# Shaping a minibinder against lactoylglutathione lyase

Lactoylglutathione lyase, also called glyoxalase I, helps cells detoxify methylglyoxal. The site considered here spans a helix, a largely hydrophobic loop and a patch of charged residues.

Target sequence: MVNGVHAMLYSRDADATRAFFRDILGWRGVDAGEGWVICAMPPSELASHPTEDRTSTEIYLMCDDIGRTLKELEGKGVKVVRPVADRGWGLAAGIEVPGFGEMGLYEPRHPTAIG

Starting 94-residue binder: GEKVYTEILIDIDEDNGKLSGLVYIAEFDEDGDFDYGIFDYESDEKDLDNFAEKLTDYVVSDKKFKKFGISKELLKKFVDIAVNAPDTETFIIN

Structure prediction before any mutation:
Amino acid sequence: MVNGVHAMLYSRDADATRAFFRDILGWRGVDAGEGWVICAMPPSELASHPTEDRTSTEIYLMCDDIGRTLKELEGKGVKVVRPVADRGWGLAAGIEVPGFGEMGLYEPRHPTAIG
Amino acid sequence: GEKVYTEILIDIDEDNGKLSGLVYIAEFDEDGDFDYGIFDYESDEKDLDNFAEKLTDYVVSDKKFKKFGISKELLKKFVDIAVNAPDTETFIIN
């Protein structure tokens, strides 16, 4: 029986990306050897959306309040690289993840599976 | 590049018996780059007109607000519309 998900980010600076999730977001991690930090993700949900393009995978970080969250992240040196917009399904922005690039962040305005 | 328009997104919400307001200002140049300000305010105030006044005062008192060249009077008009709206409001200044 499938009992978990292991997500992989391929980044140009793996140490910086690992530090972002561990130190900036404060996610708990284990060192699997020689700095290979694996973080436990918060509760997560998976959705499928139709596309006429090639199939792909995308990660959005979620928060309860995008205004407060972005102010806190700015205080820790995180840049907003796509402005906050109402997408219907949530208030969404893009933030810069060091070593990786832009990652979505949103406050959901839809029923969530994770409560 | 040259600044060509400003978006002001205002979202008023109620959570755990408190009113909260997000005012997000994004000022775009002709190349699509932007400068922004994030103003997030929460209050025990229950009267929407009083909340709108407090949110407006909070935003205009922040030093970051001055750079956008938006008058308190104009911001107050947008906030007043937003506190009476069911959803998020976005305003455009050319």

The binder lays three strands across the target's helix around Gly67 to Glu74, its loop around Val80 to Asp86, and the charges of its Asp65, Glu107 and Arg109. Structures and outcomes alike are computed, so a prediction rather than an assay decides each comparison. Every edit is made to the binder and judged against the working design, the best so far.

## Along the helix, charged patch and loop

Q: Binder Asp40, on strand 3, rests against target Gly67 and Arg68, near the like charge of Asp65. Does Asp40Tyr improve predicted binding?

A: Yes, greatly, and this becomes the working design. The tyrosine lies against target Asp65, Gly67 and Arg68 and hydrogen-bonds to Arg68. It probably relieves repulsion while covering more surface.

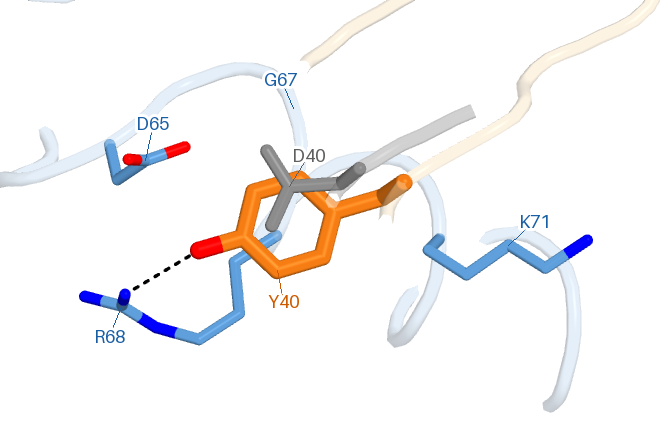
Asp40Tyr is shown with target Asp65, Gly67 and Arg68, the old side chain gray, the new orange and the target blue. The close-ups each come from a single predicted structure, whose polar contacts are dashed; the discussion ignores those that don't recur across predictions.

Q: Binder Asp13, on strand 1, sits near the target's acidic Asp65 and Glu107. Is predicted binding with Asp13Thr stronger or weaker?

A: Neither; it is about equal, so aspartate stays. Threonine only grazes target Asp65 and Arg109. Simply removing this negative charge seems insufficient.

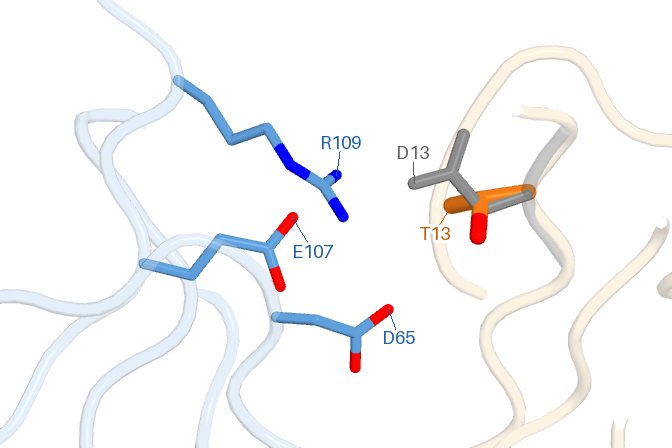
Asp13Thr appears with target Asp65, Glu107 and Arg109.

Q: On strand 3, binder Phe34 covers target Val80 through Pro83, while binder Tyr36 touches Val80 and hydrogen-bonds to its backbone. Does Phe34Ser/Tyr36His weaken or strengthen modelled binding?

A: It weakens it. Serine scarcely reaches target Pro83, which binder Ala26 now touches, and histidine meets Val80 without the hydrogen bond. Either loss could be responsible.

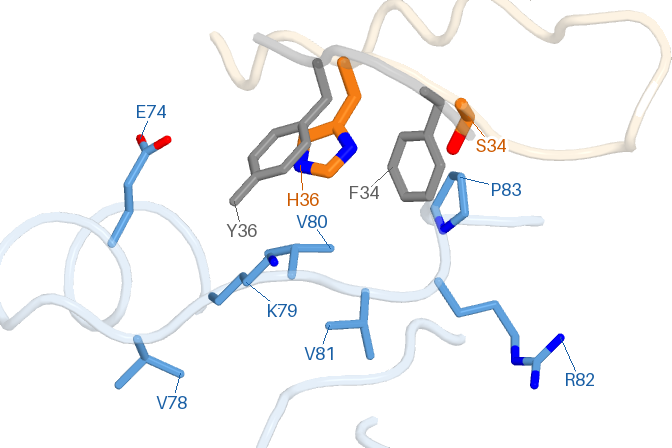
Phe34Ser/Tyr36His appears with target Val80 through Pro83.

Q: Binder Tyr24, on strand 2, touches target Pro83 and Val84, and binder Tyr40 meets target Asp65, Gly67 and Arg68. Does Tyr24Pro/Tyr40Trp help or hurt the prediction?

A: It hurts badly, and the binder can no longer be placed reliably. Proline may disrupt the strand, or tryptophan may crowd the target helix; this design cannot separate them.

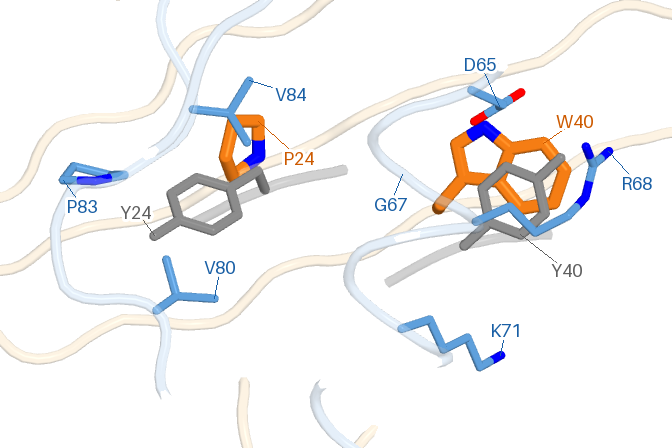
Tyr24Pro/Tyr40Trp appears with target Asp65, Arg68, Pro83 and Val84.

Q: Binder Ile38, on strand 3, nestles against target Leu70, Lys71 and Glu74, with a backbone hydrogen bond to Lys71. Is Ile38Leu expected to improve binding?

A: No, it fares worse. Leucine keeps target Leu70 and Lys71 but loses Glu74 and the hydrogen bond. Isoleucine's branching close to the backbone probably suits both the strand and this surface.

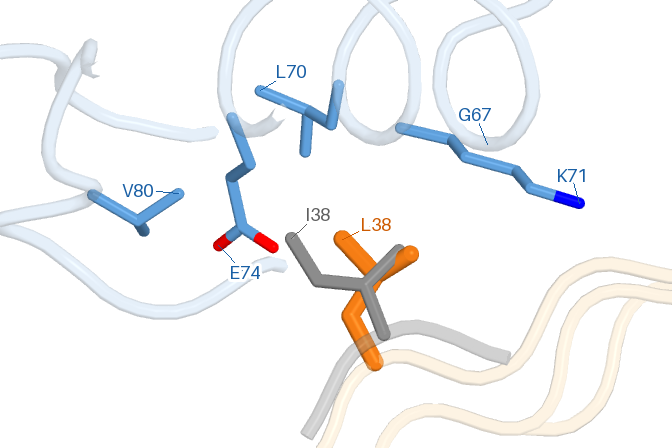
Ile38Leu appears with target Leu70, Lys71 and Glu74.

Q: Binder Lys64, on helix 2, forms a salt bridge with target Glu74. Is computed binding with Lys64Glu stronger or weaker?

A: About equal, so lysine stays. Glutamate finds no lasting contact, which suggests that the bridge contributes little.

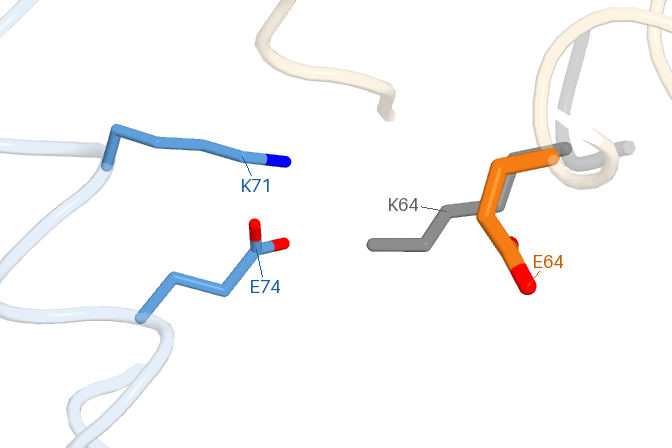
Lys64Glu appears with target Lys71 and Glu74.

Q: Binder Phe34 spans target Val80 through Pro83. Does adding a hydroxyl, with Phe34Tyr, weaken or strengthen predicted binding?

A: It weakens it. Tyrosine hydrogen-bonds to the backbone of target Val80 and Arg82 but loses the packing against Val80. The new bonds may not repay the cost of stripping water from the hydroxyl.

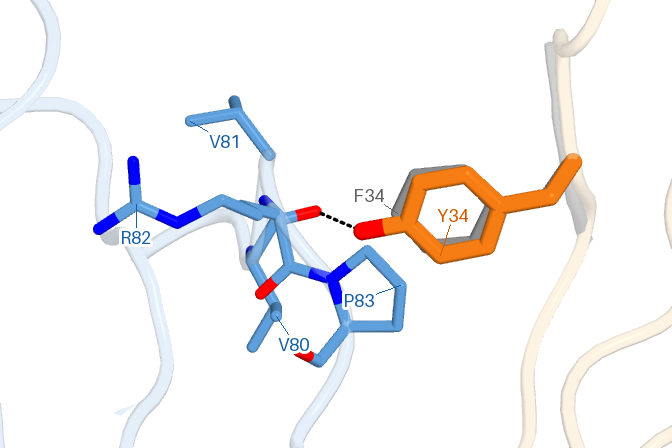
Phe34Tyr appears with target Val80 through Pro83.

Q: On strand 1, binder Asp13 faces target Asp65 and Glu107, while binder Asp15 has no regular partner. Does Asp13Lys/Asp15Arg help or hurt modelled binding?

A: It helps, and both edits join the working design. Lysine forms salt bridges with target Asp65 and Glu107, and arginine with Asp65. These attractions apparently outweigh repulsion from target Arg109 and Arg68, though neither edit can be credited alone.

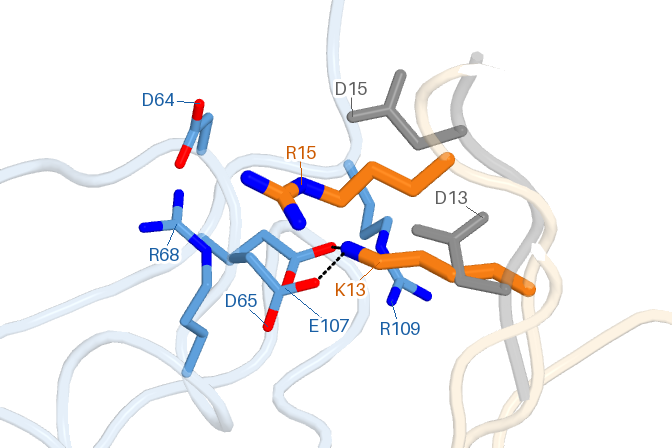
Asp13Lys/Asp15Arg appears with target Asp65, Arg68, Glu107 and Arg109.

## Across the face of the sheet

Q: Binder Tyr24 leans on target Pro83 and Val84. Does Tyr24Leu improve predicted binding?

A: No, it makes it far worse. Leucine reaches only Val84, and binder Phe34 loses target Val80. New contacts from binder Arg15 and Ala26 do not compensate. A broad ring probably fills this space better.

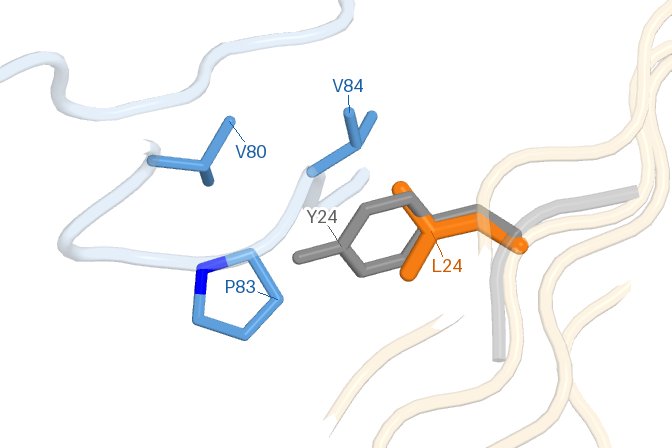
Tyr24Leu is shown beside target Val80, Pro83 and Val84.

Q: Binder Leu9, on strand 1, touches target Val84 and Ala85. Is expected binding with Leu9Phe stronger or weaker?

A: Neither, and leucine stays. The ring also reaches target Asp86 and Leu91, while binder Asp87 gains both attraction to target Arg109 and repulsion from Asp86. Extra contact need not bring a net gain.

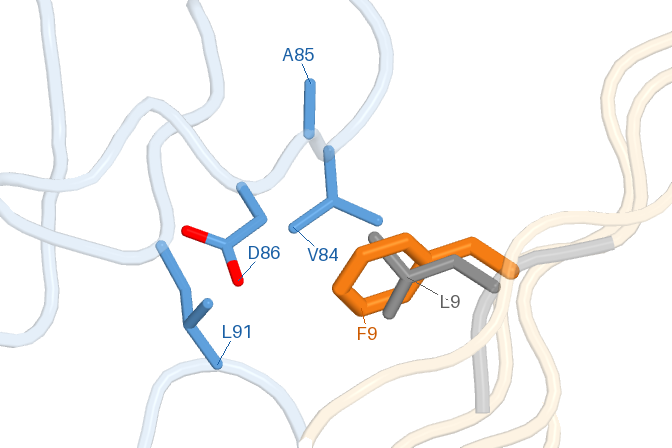
Leu9Phe is shown beside target Val84, Ala85, Asp86 and Leu91.

Q: Binder Ile38 fits against target Leu70, Lys71 and Glu74. Does Ile38Tyr weaken or strengthen computed binding?

A: It weakens it sharply, leaving no dependable placement of the binder. With no contacts to inspect, we can only suspect that the ring is too bulky against the helix.

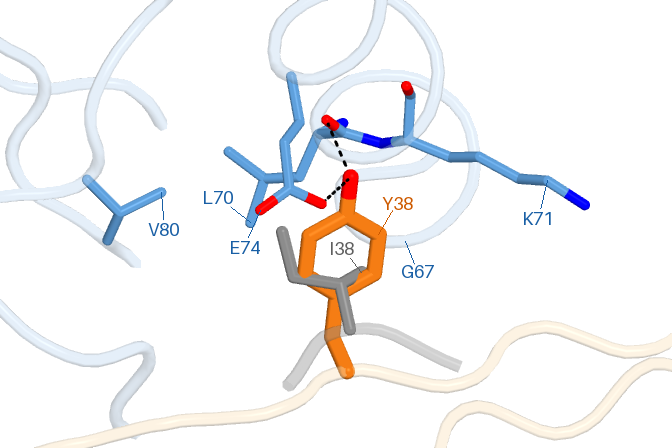
Ile38Tyr is shown beside target Leu70, Lys71 and Glu74.

Q: Binder Leu9 meets target Val84 and Ala85, and binder Phe34 covers target Val80 through Pro83. Does Leu9Tyr/Phe34Tyr help or hurt the prediction?

A: It hurts greatly. Binder Tyr9 keeps the same partners, while Tyr34 trades packing against target Val80 and Arg82 for hydrogen bonds to the loop's backbone. Phe34Tyr alone hurts an earlier design, so it likely explains part of the loss.

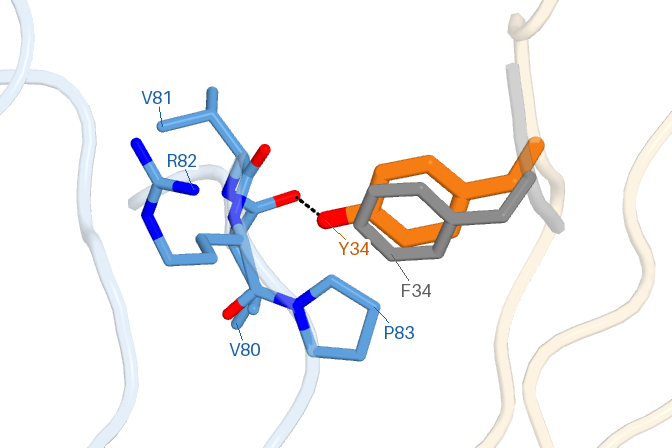
Phe34Tyr is shown beside target Val80 through Pro83.

Q: Binder Lys13 bridges to target Asp65 and Glu107, and Thr88, in a binder loop, touches target Leu91. Does Lys13Glu/Thr88Ile improve modelled binding?

A: No, it makes it much worse. Glutamate pairs with target Arg109 but loses the earlier bridges and faces Glu107's like charge. Isoleucine adds target Asp86, while binder Ile38 loses packing against target Lys71 and Glu74. Charge reversal is a plausible cause, but is not isolated.

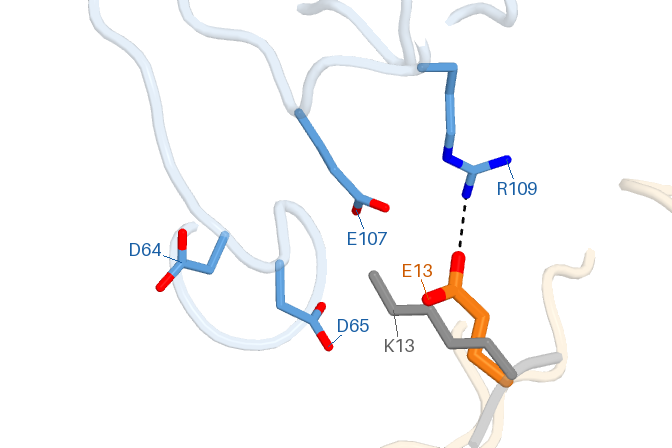
Lys13Glu is shown beside target Asp65, Glu107 and Arg109.

## Around the target's Pro83

Q: Binder Phe28, on strand 2, touches target Pro83. Is predicted binding with Phe28Leu stronger or weaker?

A: Weaker. Leucine makes no consistent contact with the target. Aromatic faces sit well against proline rings, and the shorter side chain probably cannot reach.

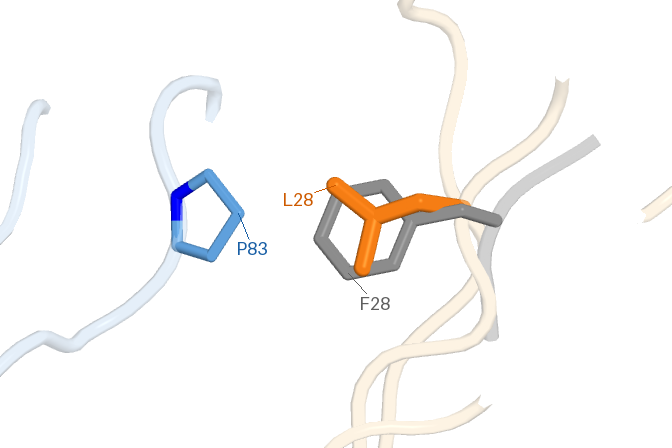
Phe28Leu is drawn with target Pro83.

Q: Binder Phe34 lies along target Val80 through Pro83. Does Phe34Val weaken or strengthen expected binding?

A: It weakens it greatly. Valine retains only Pro83, and binder Ala26 joining that contact does not make up the difference. Hydrophobicity without reach appears inadequate.

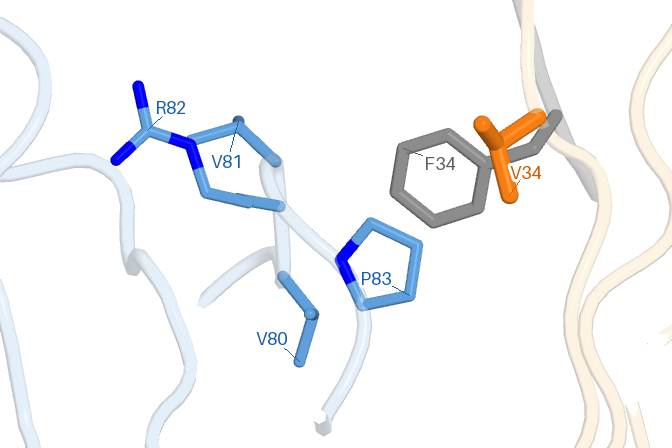
Phe34Val is drawn with target Val80 through Pro83.

Q: Binder Tyr24 contacts target Pro83 and Val84. Does removing its hydroxyl, with Tyr24Phe, help or hurt predicted binding?

A: It helps, and joins the working design. The ring keeps both partners and adds target Val80, while binder Tyr40 shows its hydrogen bond to target Arg68 again. Without the hydroxyl, the ring probably settles better into this nonpolar surface.

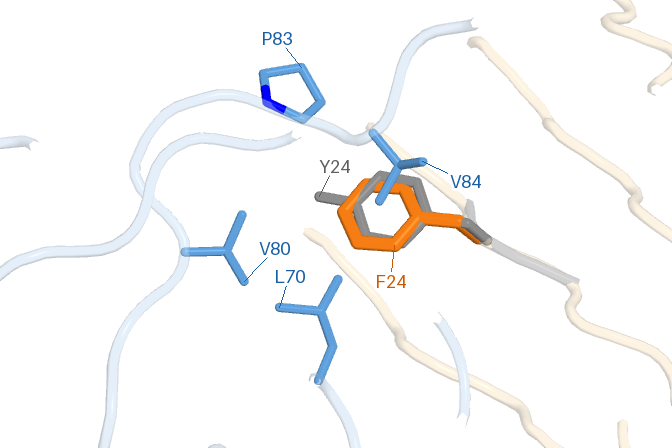
Tyr24Phe is drawn with target Val80, Pro83 and Val84.

Q: Binder Phe34 still covers target Val80 through Pro83. Does Phe34Thr improve computed binding?

A: No, it makes it far worse. Like the similarly shaped valine, threonine touches only Pro83, again suggesting that this stretch needs a full ring.

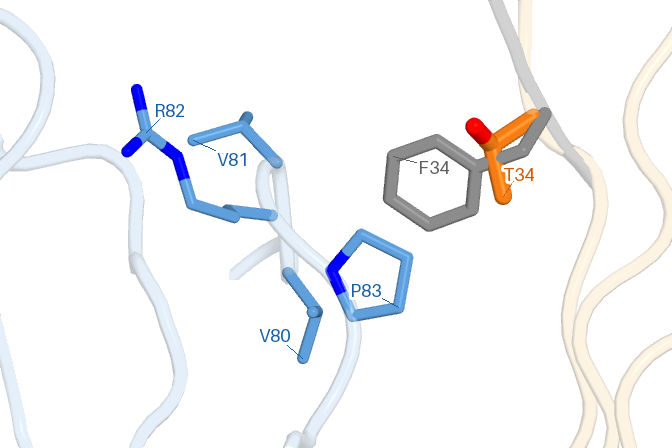
Phe34Thr is drawn with target Val80 through Pro83.

## Beside the target's Glu74 and Arg109

Q: Binder Lys64 pairs with target Glu74 and now also sits near the like charge of target Lys71. In this setting, is modelled binding with Lys64Glu stronger or weaker?

A: Again about equal, and lysine stays. Glutamate has no stable partner, and binder Tyr40 loses its hydrogen bond to target Arg68. The edited position seems peripheral.

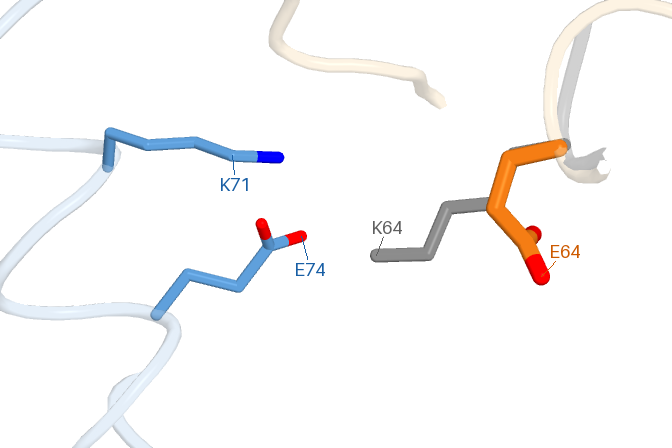
Lys64Glu is drawn with target Lys71 and Glu74.

Q: Binder Asp11, on strand 1, touches target Leu91 and forms a salt bridge with Arg109, close to the acidic Glu107. Does Asp11Trp weaken or strengthen predicted binding?

A: It weakens it. Tryptophan keeps only Leu91. Binder Asp87 now pairs with target Arg109, and binder Thr88 hydrogen-bonds to target Asp86, but these apparently cannot replace the original bridge.

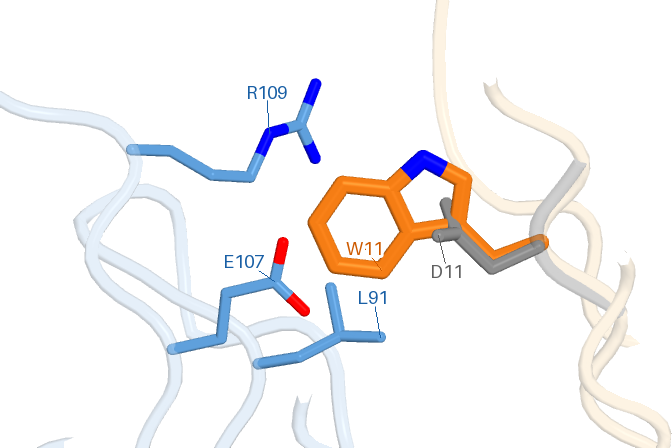
Asp11Trp is drawn with target Leu91, Glu107 and Arg109.

## The whole interface

The best design carries Asp13Lys/Asp15Arg/Tyr24Phe/Asp40Tyr. It is predicted to bind far better than the start, with a confidently modelled interface.

Its sequence: GEKVYTEILIDIKERNGKLSGLVFIAEFDEDGDFDYGIFYYESDEKDLDNFAEKLTDYVVSDKKFKKFGISKELLKKFVDIAVNAPDTETFIIN

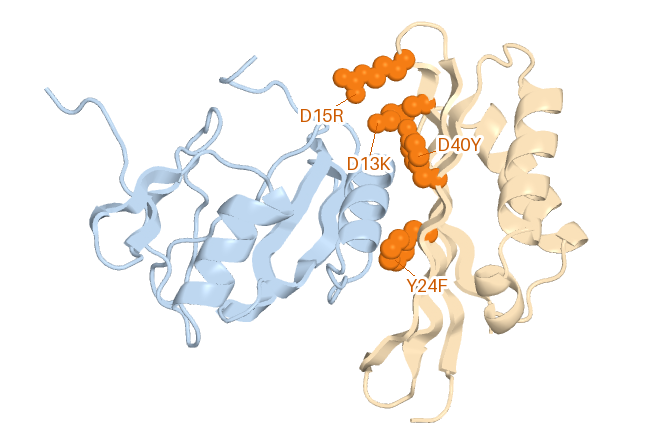
The final complex shows the target in pale blue, the binder in pale orange and the changed side chains as orange spheres.

Against the target's Val80 to Val84 loop, the predictions favor phenylalanine at binder positions 24, 28 and 34. Smaller side chains lose coverage, and tyrosine does less well at 24 and 34, even where it adds hydrogen bonds. Along the target helix, they favor isoleucine at binder position 38 over leucine or tyrosine, and tyrosine at 40 over aspartate.

At the charged patch, they favor matching each local charge. Binder Asp11 faces target Arg109, while binder Lys13 and Arg15, supported only as a pair, face acids: in the final model the lysine meets target Asp65 and Glu107, and the arginine Asp64. Binder position 9 tolerates phenylalanine, and 64 tolerates charge reversal. The changes to avoid, by these predictions, are shrinking the rings on the loop, putting a ring at 38 and trading the acid at 11 for bulk. Proline at 24 and glutamate at 13 are also suspect, though each appears only alongside another edit.